Researcher: The binder covers a surface of strands, loops and helix on a tRNA-splicing endonuclease subunit Sen15 domain-containing protein from Agaricomycetes.

The target sequence is: MEAHATYPALAPFLPKYSPAAQGAAFQTYNDLLLSQRWADLQVRDLPACARCAFDGVPLNSGDNARATVVPCSLAETISLEWLDKAFEGVGRPERLYLAIVSDDSSVVYYKLTSGINKPPV

The starting minibinder, 91 residues long, is: NNNYAFPEENIRRDPDGYRLDLEGEIPNAKDRSRAELIRMAEERAQIFYRAARDEFGPDEPITVNLDLSIDGRPQPLAAIVEGDRLRIVDR

Predicted structure:
């Protein structure tokens, strides 16, 4: 836990969560804020997935619509059920991205949408 | 309540099993070596493969195909995971 190195917007959320979730959140927030230059970037809690998530306006999106990003570390285990919980927990937004962060701080984004049916039992 | 949070066009069920077609976006224009792209694609294809295997069970055939784009530009490689085999193909 490096409170000195973390953004003030993240500080209320990060102590509750694992080091992997903390690291993924920091790297993703940093990328969205400084590299991608999203406007009005807000941090929200996503307790169902034991992490925070981000909401903001992507630069030059063309529609100025908000998008939501859920950060995840390569060191963490995810499941399709976990992805459903993330989607539901952030309110089923029209634009949701999963950010997968490696320990070298690279971030790759994947667009999520609802509409995939589970196989019948 | 049988829906996944995943694009419909990216998961398909056909007679031979499940296929996941994924495209990851790297949002900055920084050039990356082929070795870096391979590492990034392999690591992430395996996460999605493991998630799919866990969901669909041990006996279902599953293929993951993961492409990468940098700043919207598709890169000329893909990571393919079939069973417990991983390979890189040129595009």
């Amino acid at each position: 836990m490096e409170a000195h190195a973390t953004y003030p917007a993240l500080a209320p959320f990060l102590p509750k969560y694992s080091p992997a979730a903390q690291g993924a959140a920091f790297q993703t927030y940093n990328d969205l804020l400084l590299s991608q230059r999203w406007a009005d970037l807000q941090v929200r809690d996503l307790p169902a997935c034991a992490r925070c998530a981000f909401d903001g306006v992507p630069l030059n999106s063309g529609d100025n619509a908000r998008a939501t990003v859920v950060p995840c570390s390569l060191a963490e285990t995810i499941s399709l059920e976990w992805l459903d919980k993330a989607f539901e927990g952030v309110g089923r937004p029209e634009r949701l991205y999963l950010a997968i962060v490696s320990d070298d701080s690279s971030v790759v984004y994947y667009k999520l949408t609802s509409g995939i049916n589970k196989p019948p039992v | 309540n049988n829906n996944y949070a995943f694009p419909e066009e990216n998961i398909r069920r056909d007679p031979d099993g499940y296929r996941l077609d994924l495209e990851g976006e790297i949002p900055n224009a920084k050039d990356r070596s082929r070795a870096e792209l391979i590492r990034m694609a392999e690591e992430r294809a395996q996460i999605f493969y493991r998630a799919a295997r866990d969901e669909f069970g041990p006996d279902e055939p599953i293929t993951v195909n993961l492409d990468l784009s940098i700043d919207g530009r598709p890169q000329p490689l893909a990571a393919i995971v079939e069973g417990d085999r991983l390979r890189i193909v040129d595009r």

What is that surface like?

Modeller: Largely hydrophobic. The binder's first helix lies against target Leu74, Ile78, Leu80, Leu98, Ile100 and Tyr110, and its second strand pairs with the backbone of target Tyr109. All structures and outcomes here are computed predictions, untested by experiment.

Researcher: In the first round, does F6Y+E25V weaken the interaction?

Modeller: No, the predicted interaction is essentially unaffected, so the start remains the parent sequence. Binder loop residue 6 trades target Leu83, Leu112 and Ile116 for Leu80, Lys118 and Pro119. Binder Val25 keeps the strand's hydrogen bonding to target Tyr109, which uses only backbone atoms.

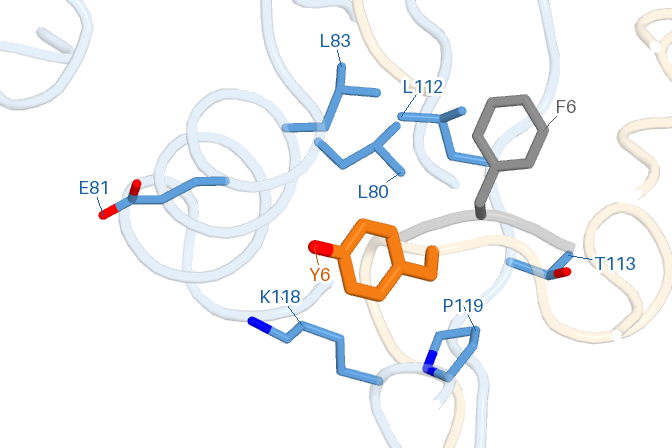
F6Y, with the old side chain gray, the new one orange and target residues blue, including Leu80, Leu83 and Leu112. In every panel, a dashed line is a polar contact in that particular model; the text follows the consensus of the predictions, so the two can differ.

Researcher: What happens to binding if we go with E25F+R44D?

Modeller: Predicted binding improves greatly, and this becomes the parent sequence. On the binder helix, Arg44 touched target Leu74, Ile100 and Val108 and hydrogen-bonded to Ile100 and Ser106. The shorter Asp44 rests against target Ile100 and Tyr110 and hydrogen-bonds to that tyrosine. Binder Phe25 keeps its backbone pairing, while binder Glu23 gains another with target Lys111. Removing the long arginine may let the strands settle together, but neither mutation is tested alone.

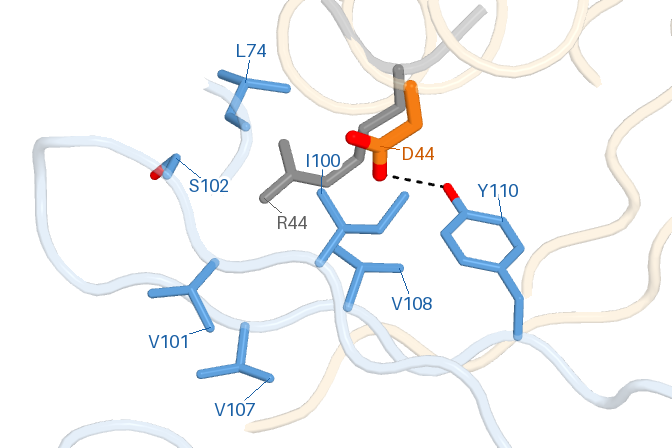
R44D among target Leu74, Ile100, Val108 and Tyr110.

Researcher: Claim: the N1S+I47F variant and the parent sequence bind about equally. True or false?

Modeller: True, about equally in the prediction, so neither mutation is kept. The binder's first residue has no lasting contact either way. On its helix, Phe47 meets the same target residues as isoleucine did: Leu74, Ile78 and Ile100.

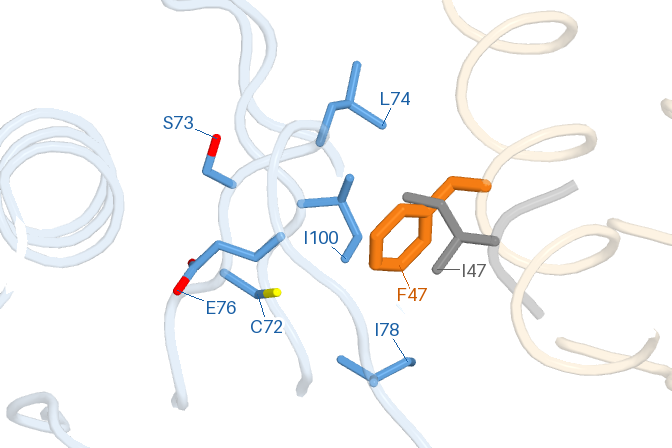
I47F beside target Leu74, Ile78 and Ile100.

Researcher: Does E8R+P27K weaken the interaction?

Modeller: Yes, the modelled interaction weakens sharply. In the binder's loops, Arg8 loses glutamate's hydrogen bond to target Asn117, and Lys27 touches target Gln36 where proline sat against Val107 and Tyr109. Losing a rigid, nonpolar ring at the strand's end could be costly, though either mutation may be responsible.

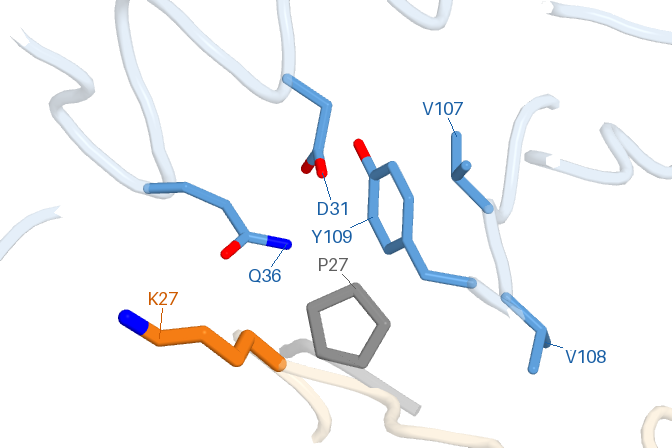
P27K with target Gln36, Val107 and Tyr109.

Researcher: What happens with E23I+L68K?

Modeller: Predicted binding gets much weaker. Binder Ile23 loses the backbone pairing with target Lys111. On the binder's third strand, Lys68 still touches target Tyr110 and adds a hydrogen bond to it, but that may not repay the cost of putting a charge where leucine sat.

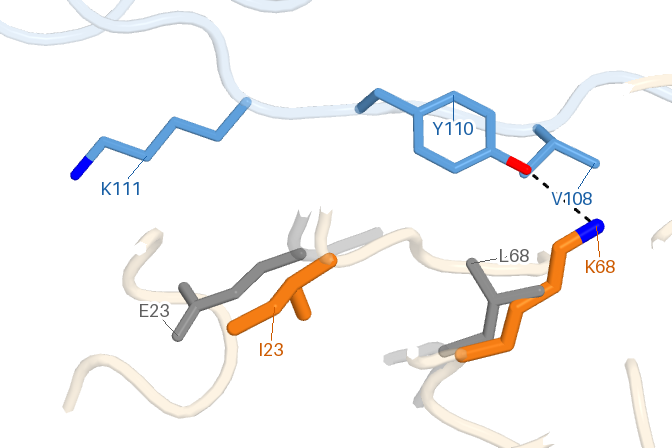
E23I+L68K near target Val108, Tyr110 and Lys111.

Researcher: Claim: N10I+G24A binds about as well as the parent sequence. True or false?

Modeller: False; the variant is predicted to bind worse. Both original residues only graze the target. Now Ile10 in the binder loop meets target Leu112, and Ala24 on the pairing strand meets target Tyr110, while binder Leu68 loses that tyrosine. The added methyl group may displace existing packing.

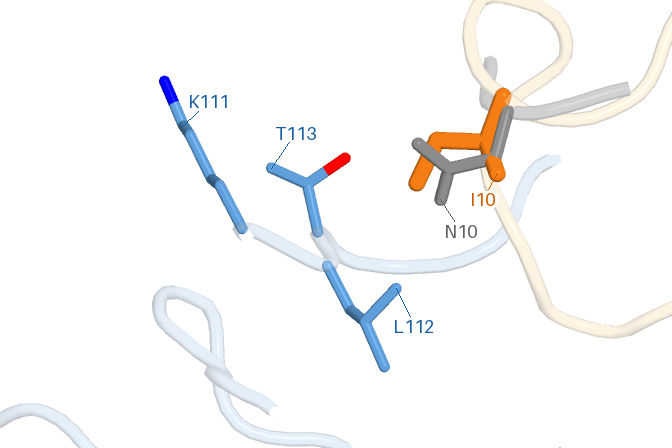
N10I beside target Lys111, Leu112 and Thr113.

Researcher: Does F6S+G24L weaken the interaction?

Modeller: Yes, it weakens the computed interaction. The binder's small, polar Ser6 gives up phenylalanine's hydrophobic contacts with target Leu83 and Leu112 and merely brushes Ser114. Binder Leu24 reaches target Tyr110, which loses its hydrogen bond to binder Asp44. Lost packing and crowding are both plausible causes.

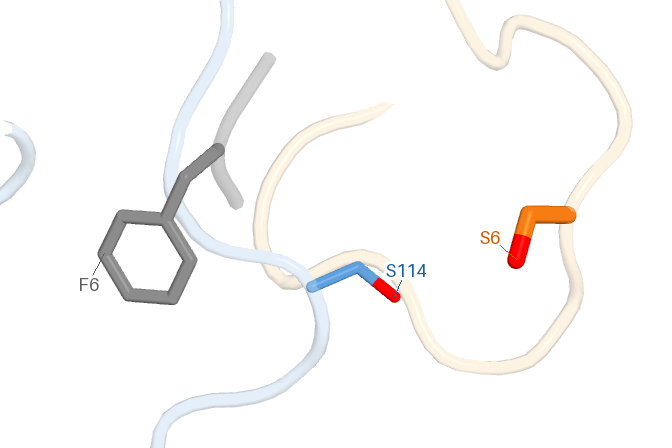
F6S near target Ser114, with the old binder laid onto the new pose.

Researcher: What happens to binding with G24W+R32Y?

Modeller: It is predicted to get far weaker. Binder Trp24 puts a large ring against target Val108 and Tyr110, where glycine took almost no room. In the following loop, binder Tyr32 loses arginine's salt bridge to target Asp104. Every replacement of binder Gly24 has accompanied a decline, suggesting limited space, although each came with another mutation.

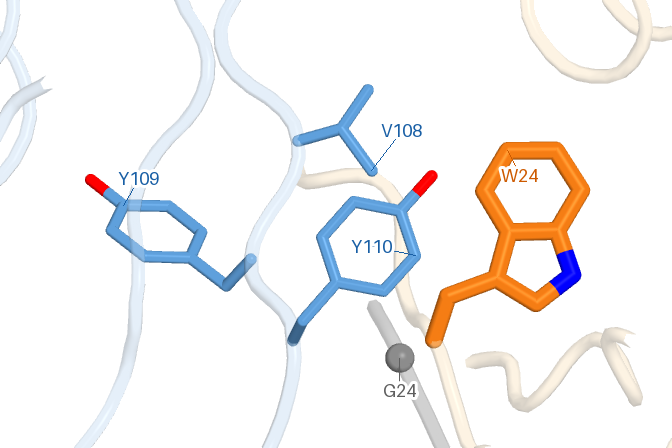
G24W with target Val108, Tyr109 and Tyr110.

Researcher: Claim: D44V+F48E and the parent sequence bind about equally. True or false?

Modeller: False; predicted binding is far worse. The variant cannot be placed reliably on the target, so its contacts are unknown. Valine cannot make binder Asp44's side-chain hydrogen bond, and glutamate brings charge where binder Phe48 covered target Leu98, Ile100 and Tyr110. Either could undermine the helix's fit.

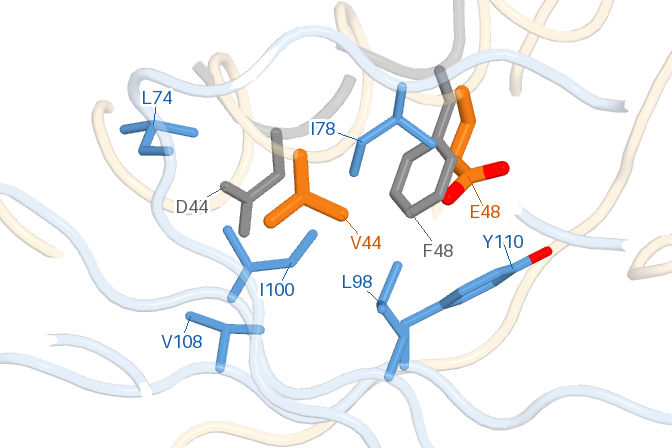
D44V+F48E with target Leu98, Ile100 and Tyr110.

Researcher: Does I47F+N65Q weaken the interaction?

Modeller: No, the predicted interaction tightens, and both mutations join the parent sequence. Binder Phe47 keeps isoleucine's contacts with target Leu74, Ile78 and Ile100, while binder residue 65, on the third strand, has no stable contact before or after. An aromatic ring suits that hydrophobic patch, but I47F made little difference alongside N1S, so these contacts don't explain the gain.

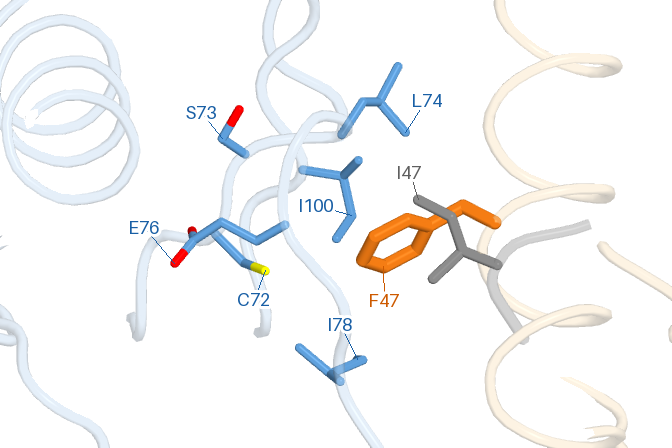
I47F among target Cys72, Leu74, Ile78 and Ile100.

Researcher: What happens if we go with E36D+E55D?

Modeller: Nothing really; predicted binding is roughly unchanged, and the parent sequence stays. Both mutations shorten acidic side chains on the binder helix. Residue 36 still has no lasting contact. Asp55 stays against target Leu80 and adds hydrogen bonds to the backbone of target Leu80 and Glu81, without evident benefit.

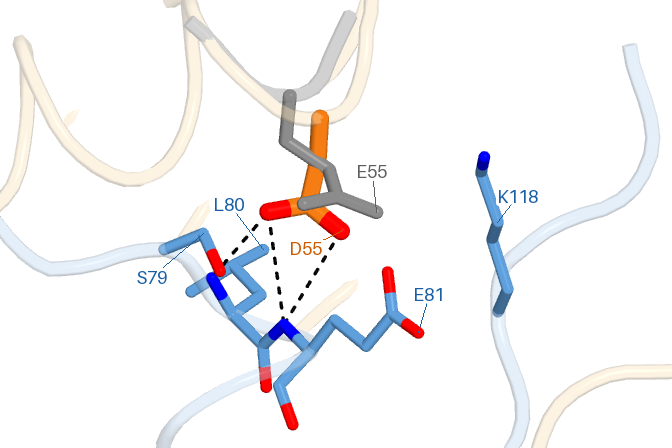
E55D beside target Ser79, Leu80 and Glu81.

Researcher: Claim: N28S+F47L binds about as well as the parent sequence. True or false?

Modeller: False; the variant is expected to bind worse. In the binder loop, Ser28 loses asparagine's hydrogen bond to target Asp31. Binder Leu47 touches the same residues as phenylalanine, perhaps filling the patch less fully. Binder Glu23 also loses its pairing with target Lys111, and neither mutation can be singled out.

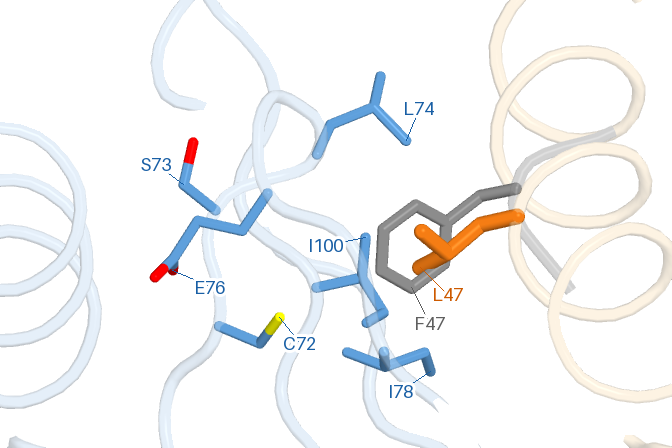
F47L against target Leu74, Ile78 and Ile100.

Researcher: Does A5N+F25M weaken the interaction?

Modeller: No, the modelled interaction is essentially unaffected, and the pair is not kept. Binder loop residue 5 goes from skimming target Gly115 and Ile116 to touching Arg92 and hydrogen-bonding through its backbone to Asp84. Binder Met25 pairs with target Tyr109 just as glutamate, valine and phenylalanine do, suggesting a tolerant position.

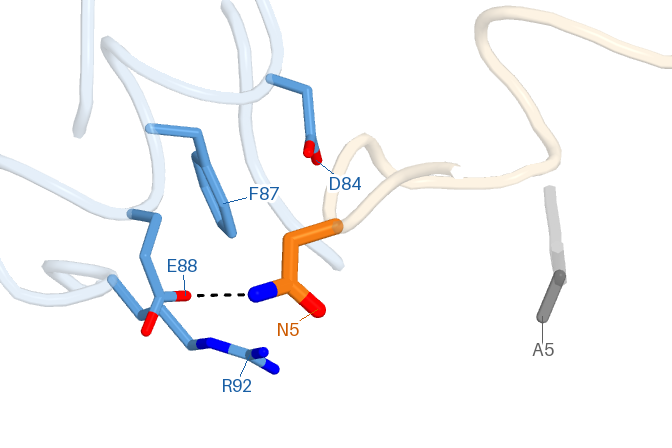
A5N near target Asp84 and Arg92, with the old binder laid onto the new pose.

Researcher: What happens to binding with L22F+M40Y?

Modeller: Very little in the prediction, so the parent sequence stands. Binder strand residue 22 exchanges target Tyr110 for Leu112. On the binder helix, Met40 hardly reached the target, whereas Tyr40 contacts target Ser106 and hydrogen-bonds to Asp104. Such polar contacts may only replace those made with water.

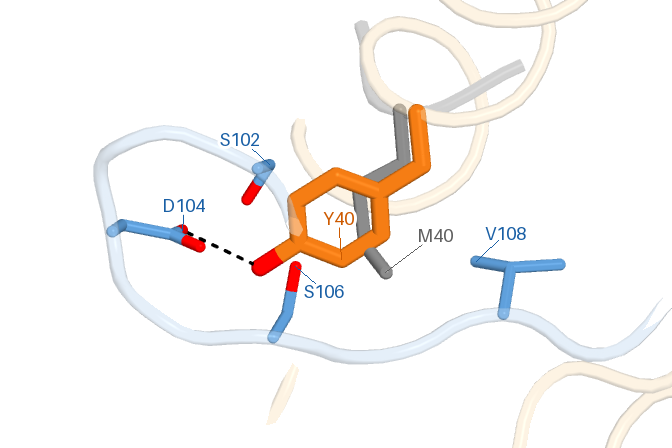
M40Y with target Asp104, Ser106 and Val108.

Researcher: Claim: E8A+R32K and the parent sequence bind about equally. True or false?

Modeller: False; the variant is predicted to bind better and becomes the parent sequence. By this round, binder Glu8 has no stable contact, and Ala8 lightly touches a patch including target Leu83, Phe87 and Leu112. Neighbouring binder Pro7 gains contacts with target Leu80, Leu83 and Asp84. Binder residue 32 only grazes target Ser106 before and after. Removing a charge may let the loop settle onto nonpolar surface, though E8A is not tested alone.

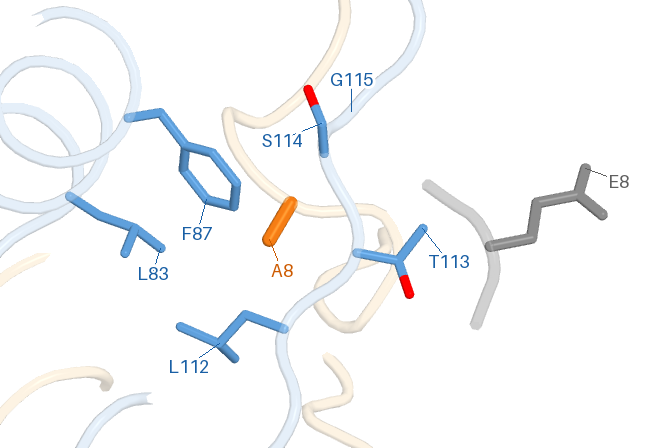
E8A near target Leu83, Phe87 and Leu112, with the old binder laid onto the new pose.

Researcher: Does N3D+E23S weaken the interaction?

Modeller: No, predicted binding is about the same, and neither mutation is kept. Binder residue 3 only brushes the target's tail either way. Binder Ser23 loses glutamate's salt bridge to target Lys111 but keeps the backbone pairing, which suggests the salt bridge is dispensable.

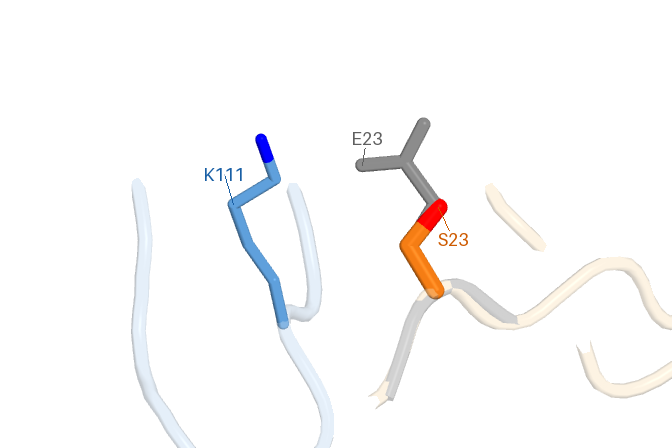
E23S beside target Lys111.

Researcher: Which design is best overall?

Modeller: The one carrying E8A+E25F+R32K+R44D+I47F+N65Q. It is predicted to bind far better than the start, with a confidently modelled interface.

Its sequence is: NNNYAFPAENIRRDPDGYRLDLEGFIPNAKDKSRAELIRMAEEDAQFFYRAARDEFGPDEPITVQLDLSIDGRPQPLAAIVEGDRLRIVDR

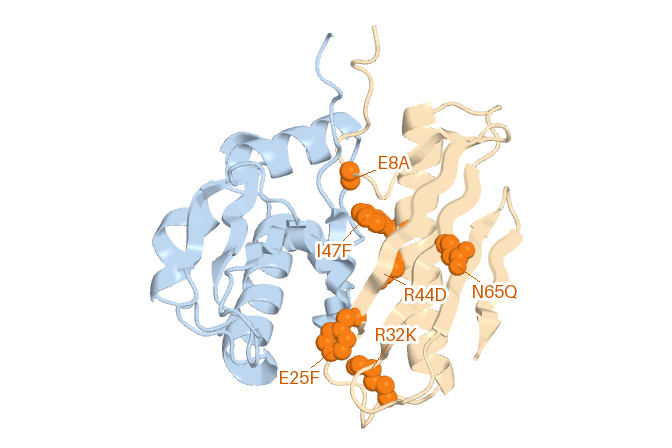
The whole final complex, with the target pale blue, the binder pale orange and side chains that differ from the start as orange spheres.

Researcher: What does this target want from a binder?

Modeller: The predictions favor a paired strand beside a hydrophobic helix face. Binder residues 23 and 25 bond to the backbone of target Lys111 and Tyr109, and their side chains can apparently vary if that pairing survives. Between them, glycine is favored.

On the helix, binder Phe47 and Phe48 cover the patch formed by target Leu74, Ile78, Leu98 and Ile100. Target Tyr110 receives a hydrogen-bond acceptor in the binder's short Asp44, and nonpolar neighbours in Phe48, Leu66 and Leu68. In the loops, the favored design has binder Phe6 and Pro7 against target Leu80, a small uncharged residue at binder position 8, binder Pro27 against target Val107 and Tyr109, and binder Asn28 bonded to target Asp31.

Since the mutations come in pairs, individual preferences remain inferences. Still, the predictions argue against bulk at binder position 24, charge at 27, 48 or 68, and a small polar residue at 6. Extra hydrogen bonds at the rim bring no clear predicted gain.